# Minibinder mutations against a Rhodopirellula pseudouridine synthase domain protein

The target was the pseudouridine synthase RsuA/RluA-like domain-containing protein from Rhodopirellula sp. MGV.

Target sequence: MPHLPMNDSEIEVVWQCDCALAINKPYGVATQAPAGIDSVETQLIRQLSRHGEYLTFPHRLDRAVSGVLLVALTKRAARLLSGQFATRKTAKHYVAVVEGIVETDNQADVRWEDQLLKLPGKPQTQVVPPNTEGAKQAITDVRVLDQYPDEDRTRLALRPLTGRMHQLRVQCASRGTPIVGDQLYGASQSIQTDIGERILLHAEKLEFHNPSTGRRETAIAPCPF

Starting binder: MDEIDDKEWNIRQIIRFLEIYLDYDFNKKEKKILYEILSKFNEDELEAILIIIFELMEEQEKR

Backbone model:
């Protein structure tokens, strides 16, 4: 077949209330895209029959990343959820597989603290020395989940405390262990499927406060790799 | 297949938060003008604008 048909498979909803959803974002699909290009936004509008109705994203995941993504269905939910990310009241839990062996001290958590600076004119960021002008702090708590010596790979639990552009990708790469599939940050190969490019980074769990009730919630999308 | 870049994301977020703060829905022409104006700022300036609007929204909610 010279062209595979695009599946209109439904995006999985993993949590909901009357004013908001959490989805399991598929990899290879941007959260939002320029007019005329398909995205999670346009797919959800069709799937939920919400043409002309409010739907927005209080945060985003990179195109090649899969996992839990919140969706606000009212302006009030958008305000409340966006505020939780801005004030660091959410807890984000990712799983990644990286190239190389990451050393562990009996599965103890390690904190990565870096200064990140966006590269001018490029969709990339870099780790820079302390006190570099314009740099922003990036903090991630890391735990080794498993090591695969025969494949020269490591499975990591990643809990970012900050939300800088490509934070997890660049922090892994700067340690010589880029995320598998992440050629932008130095992985040895890309992962291309019929759906699109992916990296082995998945937003497995998100803890937040319900915009209707104020109660603490957990949305989970199990890691598919 | 294309994804919006950080600058466009910030511009869209600023417009969205302005709609929330002002309780006003910009039409297509108004959004185009806002986009053109906001595009003249660099990414650091757009981030600062976004933070300011967020602080204004939080002050509005407390009252």
């Amino acid at each position: 077949m010279p062209h595979l048909p695009m599946n209109d498979s439904e995006i999985e909803v993993v949590w909901q209330c009357d004013c908001a959803l959490a989805i399991n974002k598929p990899y290879g699909v941007a959260t939002q895209a320029p007019a005329g290009i398909d995205s999670v936004e346009t797919q959800l509008i069709r799937q939920l029959s919400r043409h002309g109705e409010y739907l927005t994203f209080p945060h985003r995941l990179d195109r090649a990343v899969s996992g839990v993504l919140l969706v606000a269905l009212t302006k009030r939910a958008a305000r409340l959820l966006s505020g939780q990310f801005a004030t660091r009241k959410t807890a984000k839990h990712y799983v990644a597989v990286v190239e190389g062996i990451v050393e562990t001290d009996n599965q103890a958590d390690v904190r990565w603290e870096d200064q990140l600076l966006k590269l001018p004119g490029k969709p990339q960021t870099q780790v820079v020395p302390p006190n570099t002008e314009g740099a922003k702090q990036a903090i991630t708590d890391v735990r080794v989940l498993d090591q695969y010596p025969d494949e020269d790979r490591t499975r990591l639990a990643l809990r970012p405390l900050t939300g800088r552009m490509h934070q997890l990708r660049v922090q892994c790469a700067s340690r010589g262990t880029p995320i598998v599939g992440d050629q932008l940050y130095g992985a040895s190969q890309s992962i291309q499927t019929d759906i699109g490019e992916r990296i082995l980074l998945h937003a497995e769990k998100l803890e937040f406060h319900n915009p209707s009730t104020g109660r603490r919630e957990t949305a989970i999308a199990p890691c598919p790799f | 297949m294309d994804e919006i870049d950080d600058k466009e994301w910030n511009i869209r977020q600023i417009i969205r938060f302005l709609e929330i703060y002002l309780d006003y829905d910009f039409n297509k022409k108004e959004k185009k003008i806002l986009y053109e104006i906001l595009s003249k700022f660099n990414e650091d300036e757009l981030e600062a604008i976004l933070i300011i609007i967020f602080e204004l929204m939080e002050e509005q909610e407390k009252r």

All structures and outcomes were computed, with each effect drawn from a comparison of predicted interfaces rather than from measurement.

## D2L and R16M

The binder's loop residue Asp2 lay against target Ile37, while Arg16 in helix 1 hydrogen-bonded to target Thr56 and Ser82. For D2L with R16M, predicted binding was much higher, and this candidate became the reference.

Leu2 touched both Ile37 and Arg63, Met16 rested on Thr56, and binder Gln13 gained a hydrogen bond to the backbone of target Phe57. Added nonpolar contact and one less positive charge facing a basic surface may both have helped.

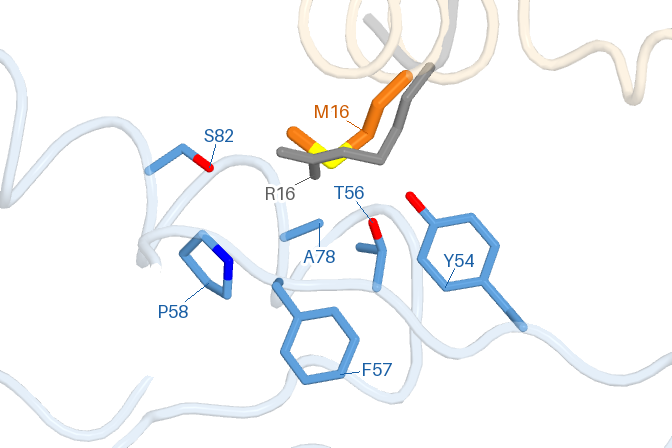
R16M near target Thr56, Phe57 and Ser82, with the old side chain gray, the new one orange and target residues blue. Dashes in these pictures mark polar contacts in a single prediction; the text follows the consensus of the predictions, so the two can differ.

## L2I, D23E and E47R

Leu2 contacted target Ile37 and Arg63, while Asp23 (loop) and Glu47 (helix 3) formed salt bridges with target Lys75 and Lys136. Put simply, the mutations made the modelled binder stick far less tightly.

Ile2 lost Ile37, both bridges disappeared, and Arg47 sat near target Arg164. Trading attraction for repulsion probably contributed.

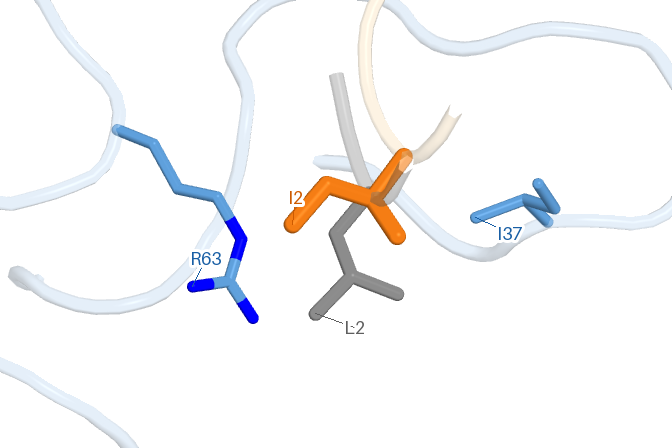
L2I with target Ile37 and Arg63.

## Q13I, M16F and M57Y

Gln13 bonded to the target's Phe57 backbone, Met16 touched target Thr56, and Met57 in helix 3 leaned on target Arg79. With these mutations, the target was predicted to find the binder a much looser partner.

No reliable placement emerged. Isoleucine cannot make Gln13's side-chain bond, and the rings may have crowded the interface, but neither explanation could be checked.

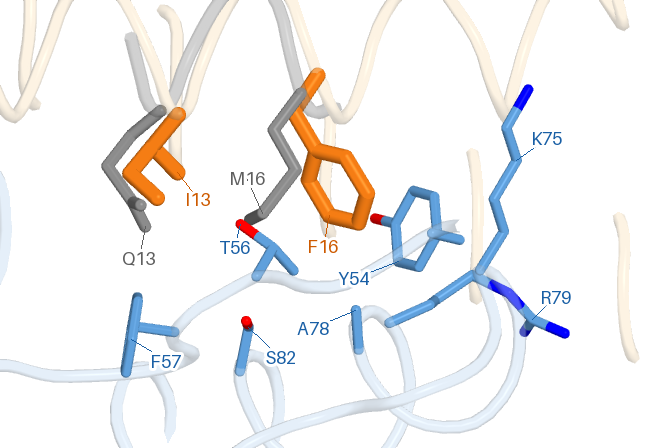
M16F and Q13I near target Thr56, Phe57 and Ser82.

## E19R and E58A

Glu19 in helix 1 and Glu58 in helix 3 only grazed target Lys75 and Arg79, respectively. After these mutations, the binder was expected to bind far more loosely.

Arg19 brought positive charge beside Lys75, Ala58 made no lasting contact, and Gln13's bond was lost. Even peripheral acids may have helped offset this basic patch.

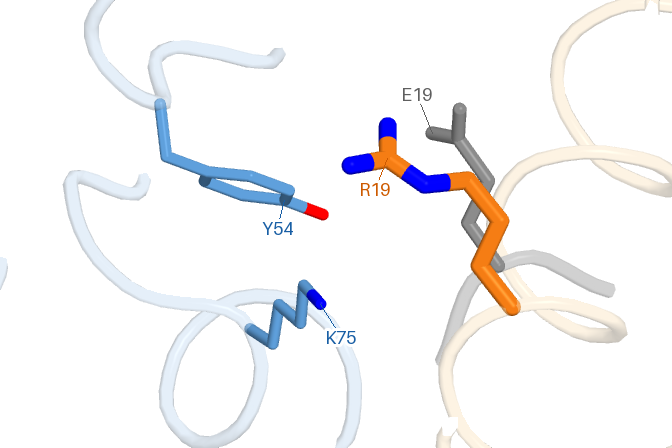
E19R with target Tyr54 and Lys75.

## D6Q, M16K and E55K

Asp6 in helix 1 bridged target Arg60 and Lys118 and touched Met165. Met16 rested on target Thr56, and Glu55 in helix 3 had no stable partner. This candidate gave a large predicted affinity loss.

Gln6 kept only a hydrogen bond to Arg60. Lys16 bonded to Thr56, but binder Arg12 and Gln13 lost their polar contacts. All three mutations made the binder more positive, probably a poor match here.

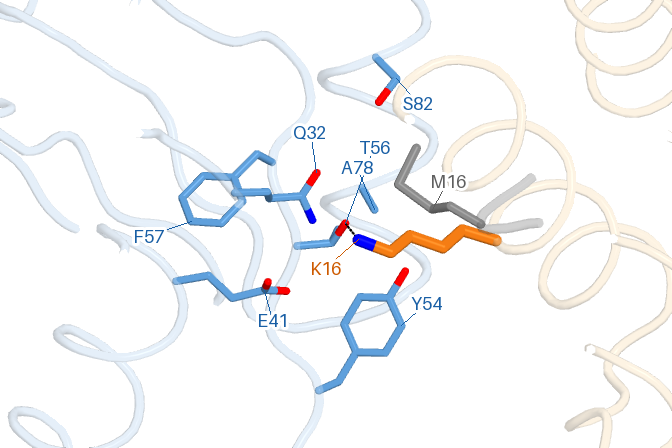
M16K near target Tyr54, Thr56 and Phe57.

## L2R, R12M and D44R

Leu2 touched target Ile37 and Arg63. Arg12 in helix 1 bonded to the target's Ala33 backbone and Glu41, while Asp44 in helix 3 brushed target Lys136. For this combination, computed binding was much lower.

The complex was too uncertain to assign contacts. The new arginines may have been repelled by Arg63 and Lys136.

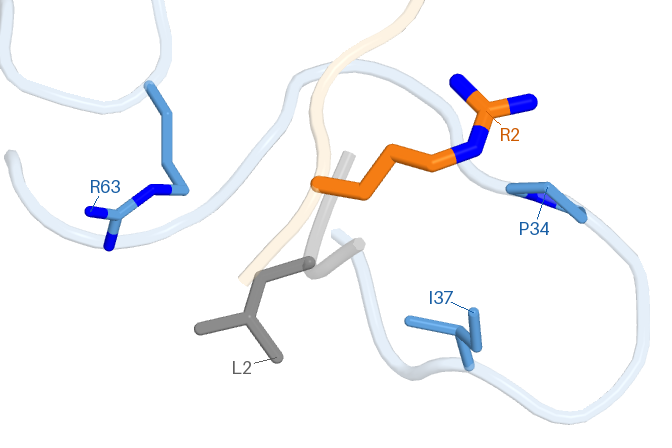
L2R with target Pro34, Ile37 and Arg63.

## M1W and D6Q

Terminal Met1 skimmed target Pro34, Ile37 and Pro123, and Asp6 paired with target Arg60 and Lys118. This pair made the binder hold far less tightly in the prediction.

Trp1 remained marginal, while Gln6 again lost both salt bridges and the Met165 contact. The recurrence suggested that a neutral amide could not replace the acid.

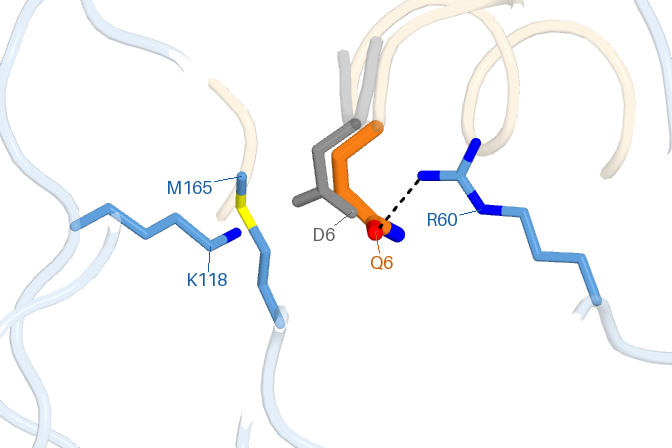
D6Q with target Arg60, Lys118 and Met165.

## I4Y and E61D

Loop residue Ile4 lay along target Gln32, Ala33 and Pro34, and Glu61 in helix 3 both leaned on and bridged target Arg79. With both mutations, the target was expected to find a much looser partner.

Tyr4 kept those neighbors, but binder Arg12 lost its bonds to Ala33 and Glu41. Asp61 retained the bridge without the packing. The ring's bulk or the acid's shorter reach could have been responsible.

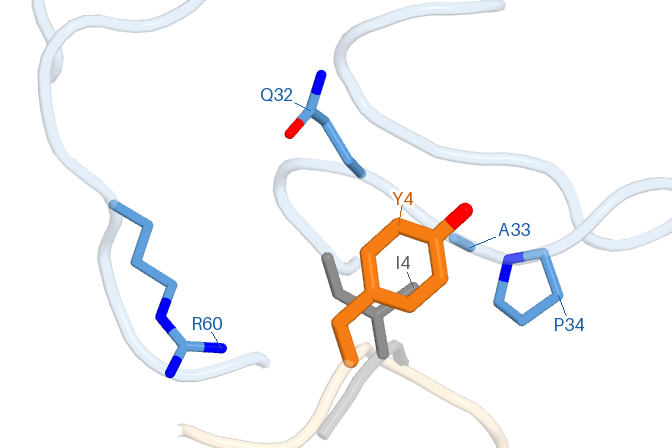
I4Y with target Gln32, Ala33, Pro34 and Arg60.

## E43K and F54Y

In helix 3, Glu43 bridged target Lys118, and Phe54 covered target Gly83 and Ala86. After these mutations, modelled binding was far looser.

Tyr54 kept the same contacts, whereas Lys43 lay against Lys118 with no bridge. Charge reversal seemed the likelier cause, though it was not isolated.

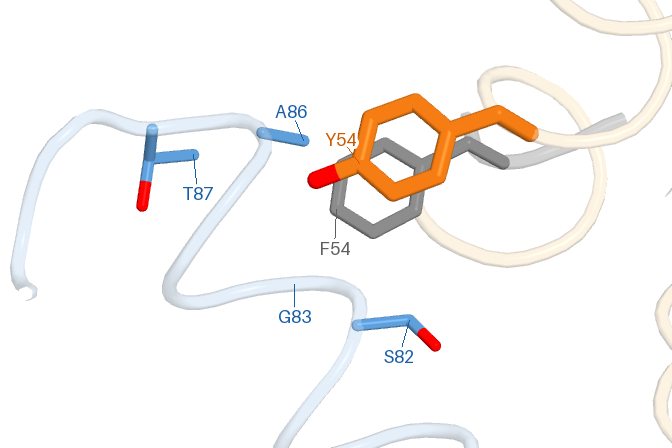
F54Y near target Gly83 and Ala86.

## L2A and E58R

Leu2 rested on target Ile37 and Arg63, and Glu58 lay at the edge of target Arg79. The candidate showed a predicted affinity loss.

Ala2 only brushed its neighbors, and Arg58 found no consistent partner. Alanine was probably too short to fill leucine's place.

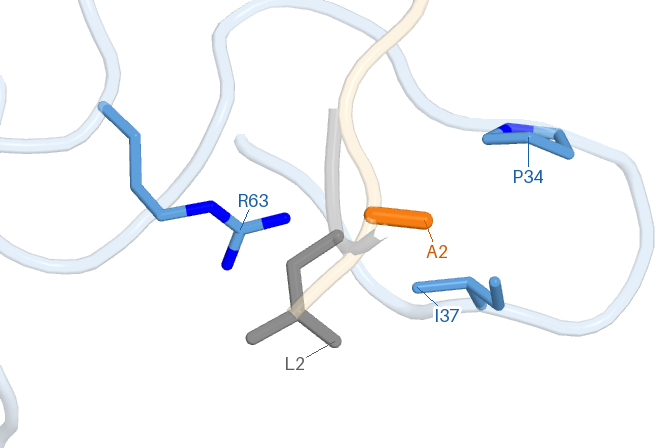
L2A with target Pro34, Ile37 and Arg63.

## L2Y, M16T and D23Y

Leu2 spanned target Ile37 and Arg63, Met16 touched target Thr56, and Asp23 bridged target Lys75. For these three mutations, predicted binding was much lower.

Tyr2 kept only Ile37, Thr16 shifted to target Tyr54, and Tyr23 lost the bridge. Binder Arg12 and Gln13 also lost their bonds to the target backbone, suggesting that helix 1 sat less well.

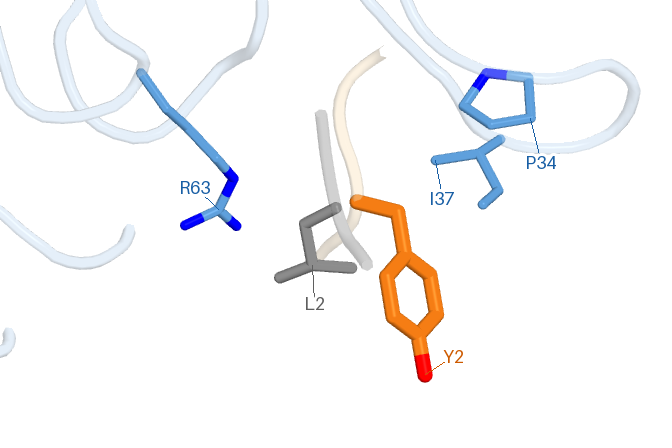
L2Y with target Pro34, Ile37 and Arg63.

## D5E and E47D

Loop residue Asp5 grazed target Arg60, and Glu47 paired with target Lys136. These swaps made the modelled binder stick less tightly.

Both contacts persisted, although binder Arg12 lost its bond to target Ala33. The local contacts did not explain the result.

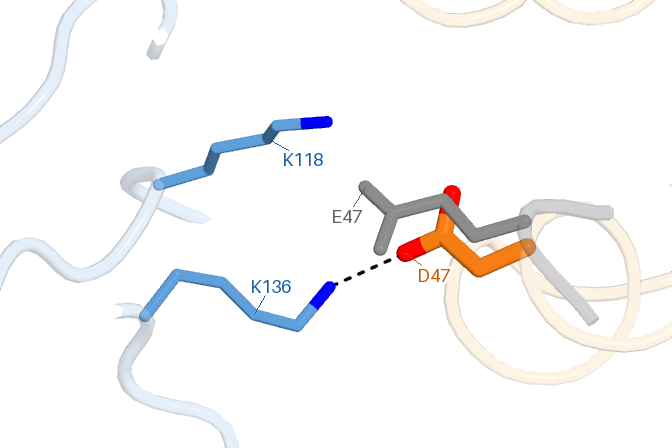
E47D with target Lys118 and Lys136.

## Q13N and E61A

Gln13 reached the target's Phe57 backbone, and Glu61 bridged target Arg79. With these mutations, the target was predicted to find the binder a looser partner.

Asn13 made no lasting contact and Ala61 scarcely reached Arg79. Each shortening removed a polar interaction, so either could have mattered.

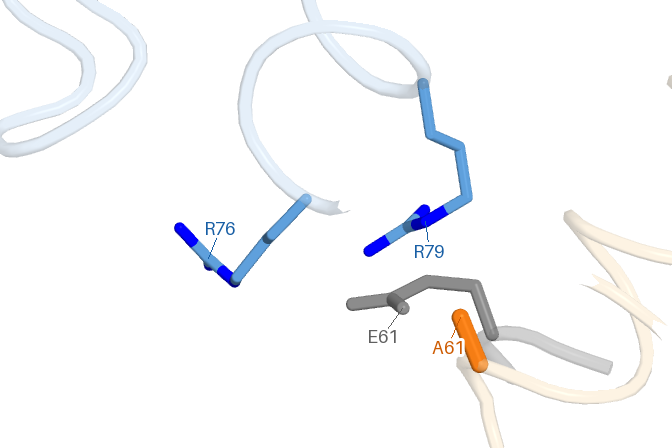
E61A with target Arg76 and Arg79.

## E3T, W9Q and F17M

Loop residue Glu3 bonded to the target's Arg63 backbone. In helix 1, Trp9 nestled among target Gln32, Phe57, His59 and Arg60, and Phe17 touched target Ser82. After these mutations, far looser binding was expected.

The binder could not be placed with confidence. Removing two aromatic faces may have cost too much packing.

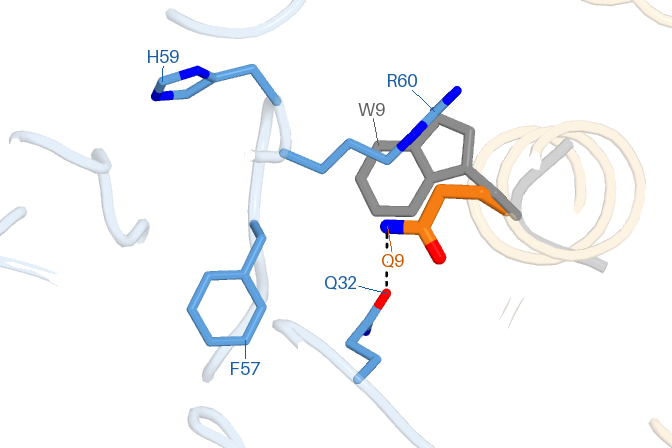
W9Q with target Gln32, Phe57, His59 and Arg60.

## M1Y and W9Q

Met1 made only glancing contacts, whereas Trp9 was surrounded by target Gln32, Phe57, His59 and Arg60. This candidate gave a large predicted affinity loss.

Placement was again uncertain. W9Q was common to this candidate and the last, which pointed to the indole ring as an anchor without proving it.

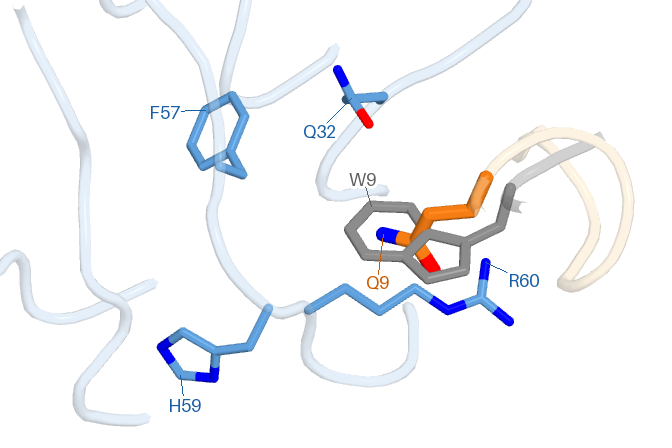
W9Q amid target Gln32, Phe57, His59 and Arg60.

## I4L, D6E and R12Y

Ile4 lay along target Gln32 through Pro34, Asp6 bridged target Arg60 and Lys118, and Arg12 bonded to target Ala33 and Glu41. For this combination, predicted binding was higher, and it became the reference, retaining Leu2 and Met16.

Leu4 kept its packing, while its backbone bond moved from Gln32 to Arg60. Glu6 bridged Arg60 and lay against Lys118 and Met165. Tyr12 gave up Glu41 but kept the Ala33 bond and settled onto Gln32, which Trp9 released along with Phe57. The new packing may have outweighed these losses, though no single mutation could be credited.

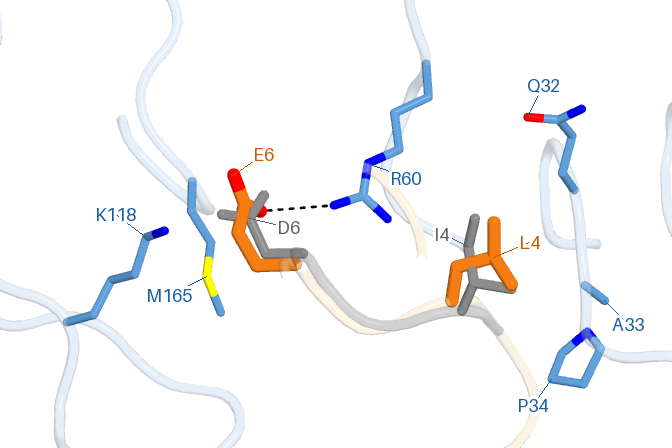
I4L and D6E near target Gln32, Pro34, Arg60 and Lys118.

## L4V, Y12R and N27S

Leu4 covered target Gln32 through Pro34, Tyr12 engaged target Gln32 and Ala33, and loop residue Asn27 had no stable partner. The mutations made the modelled binder stick less tightly.

Val4 lost Pro34, Arg12 regained the Glu41 bridge, and Ser27 stayed unengaged. The restored bridge apparently could not compensate for the smaller side chain or the missing ring.

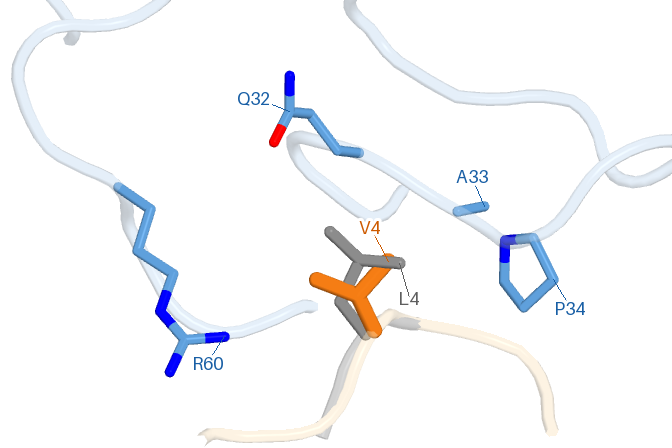
L4V with target Gln32, Ala33, Pro34 and Arg60.

## E6S, E19V and Y24N

Glu6 bridged target Arg60 and touched Lys118 and Met165. Glu19 and loop residue Tyr24 both brushed target Lys75. With these mutations, the target was expected to find a much looser partner.

Ser6 hardly reached its neighbors, and Asn24 remained marginal. Val19 gained packing against Lys75, but Gln13's bond vanished. Losing two acids probably outweighed that gain.

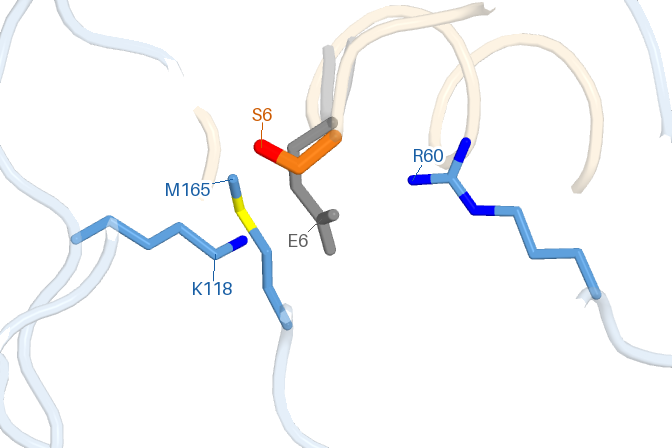
E6S with target Arg60, Lys118 and Met165.

## Final design

The best design carried D2L, I4L, D6E, R12Y and R16M. Its interface was confidently modelled, and its predicted binding was far stronger than that of the starting binder.

Final binder: MLELDEKEWNIYQIIMFLEIYLDYDFNKKEKKILYEILSKFNEDELEAILIIIFELMEEQEKR

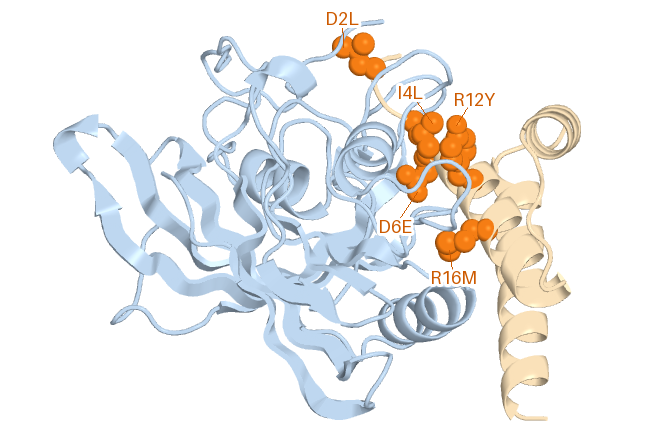
The final complex, with the target pale blue, the binder pale orange and side chains that differ from the start as orange spheres.

## What the predictions favored

Mutations always came in groups, so these preferences were inferred. The target's basic residues favored acidic binder partners: Glu6 for Arg60, Asp23 and Asp25 for Lys75, Glu43 for Lys118, Glu47 for Lys136 and Glu61 for Arg79.

Packing favored medium-sized aliphatic side chains in the binder's opening loop, with Leu2 on target Arg63 and Leu4 along Gln32 through Pro34. Helix 1 was best served by Trp9 against target His59 and Arg60, Tyr12 on Gln32, a long polar Gln13 reaching the Phe57 backbone, and flexible Met16 on Thr56. Binder Phe17, Ile20, Phe54 and Met57 covered the target helix from Lys75 to Ala86.

The predictions argued against adding positive charge near the basic patches, neutralizing position 6, shortening position 13 or 61, replacing Trp9 with glutamine, and putting small or aromatic residues at positions 2, 4 and 16.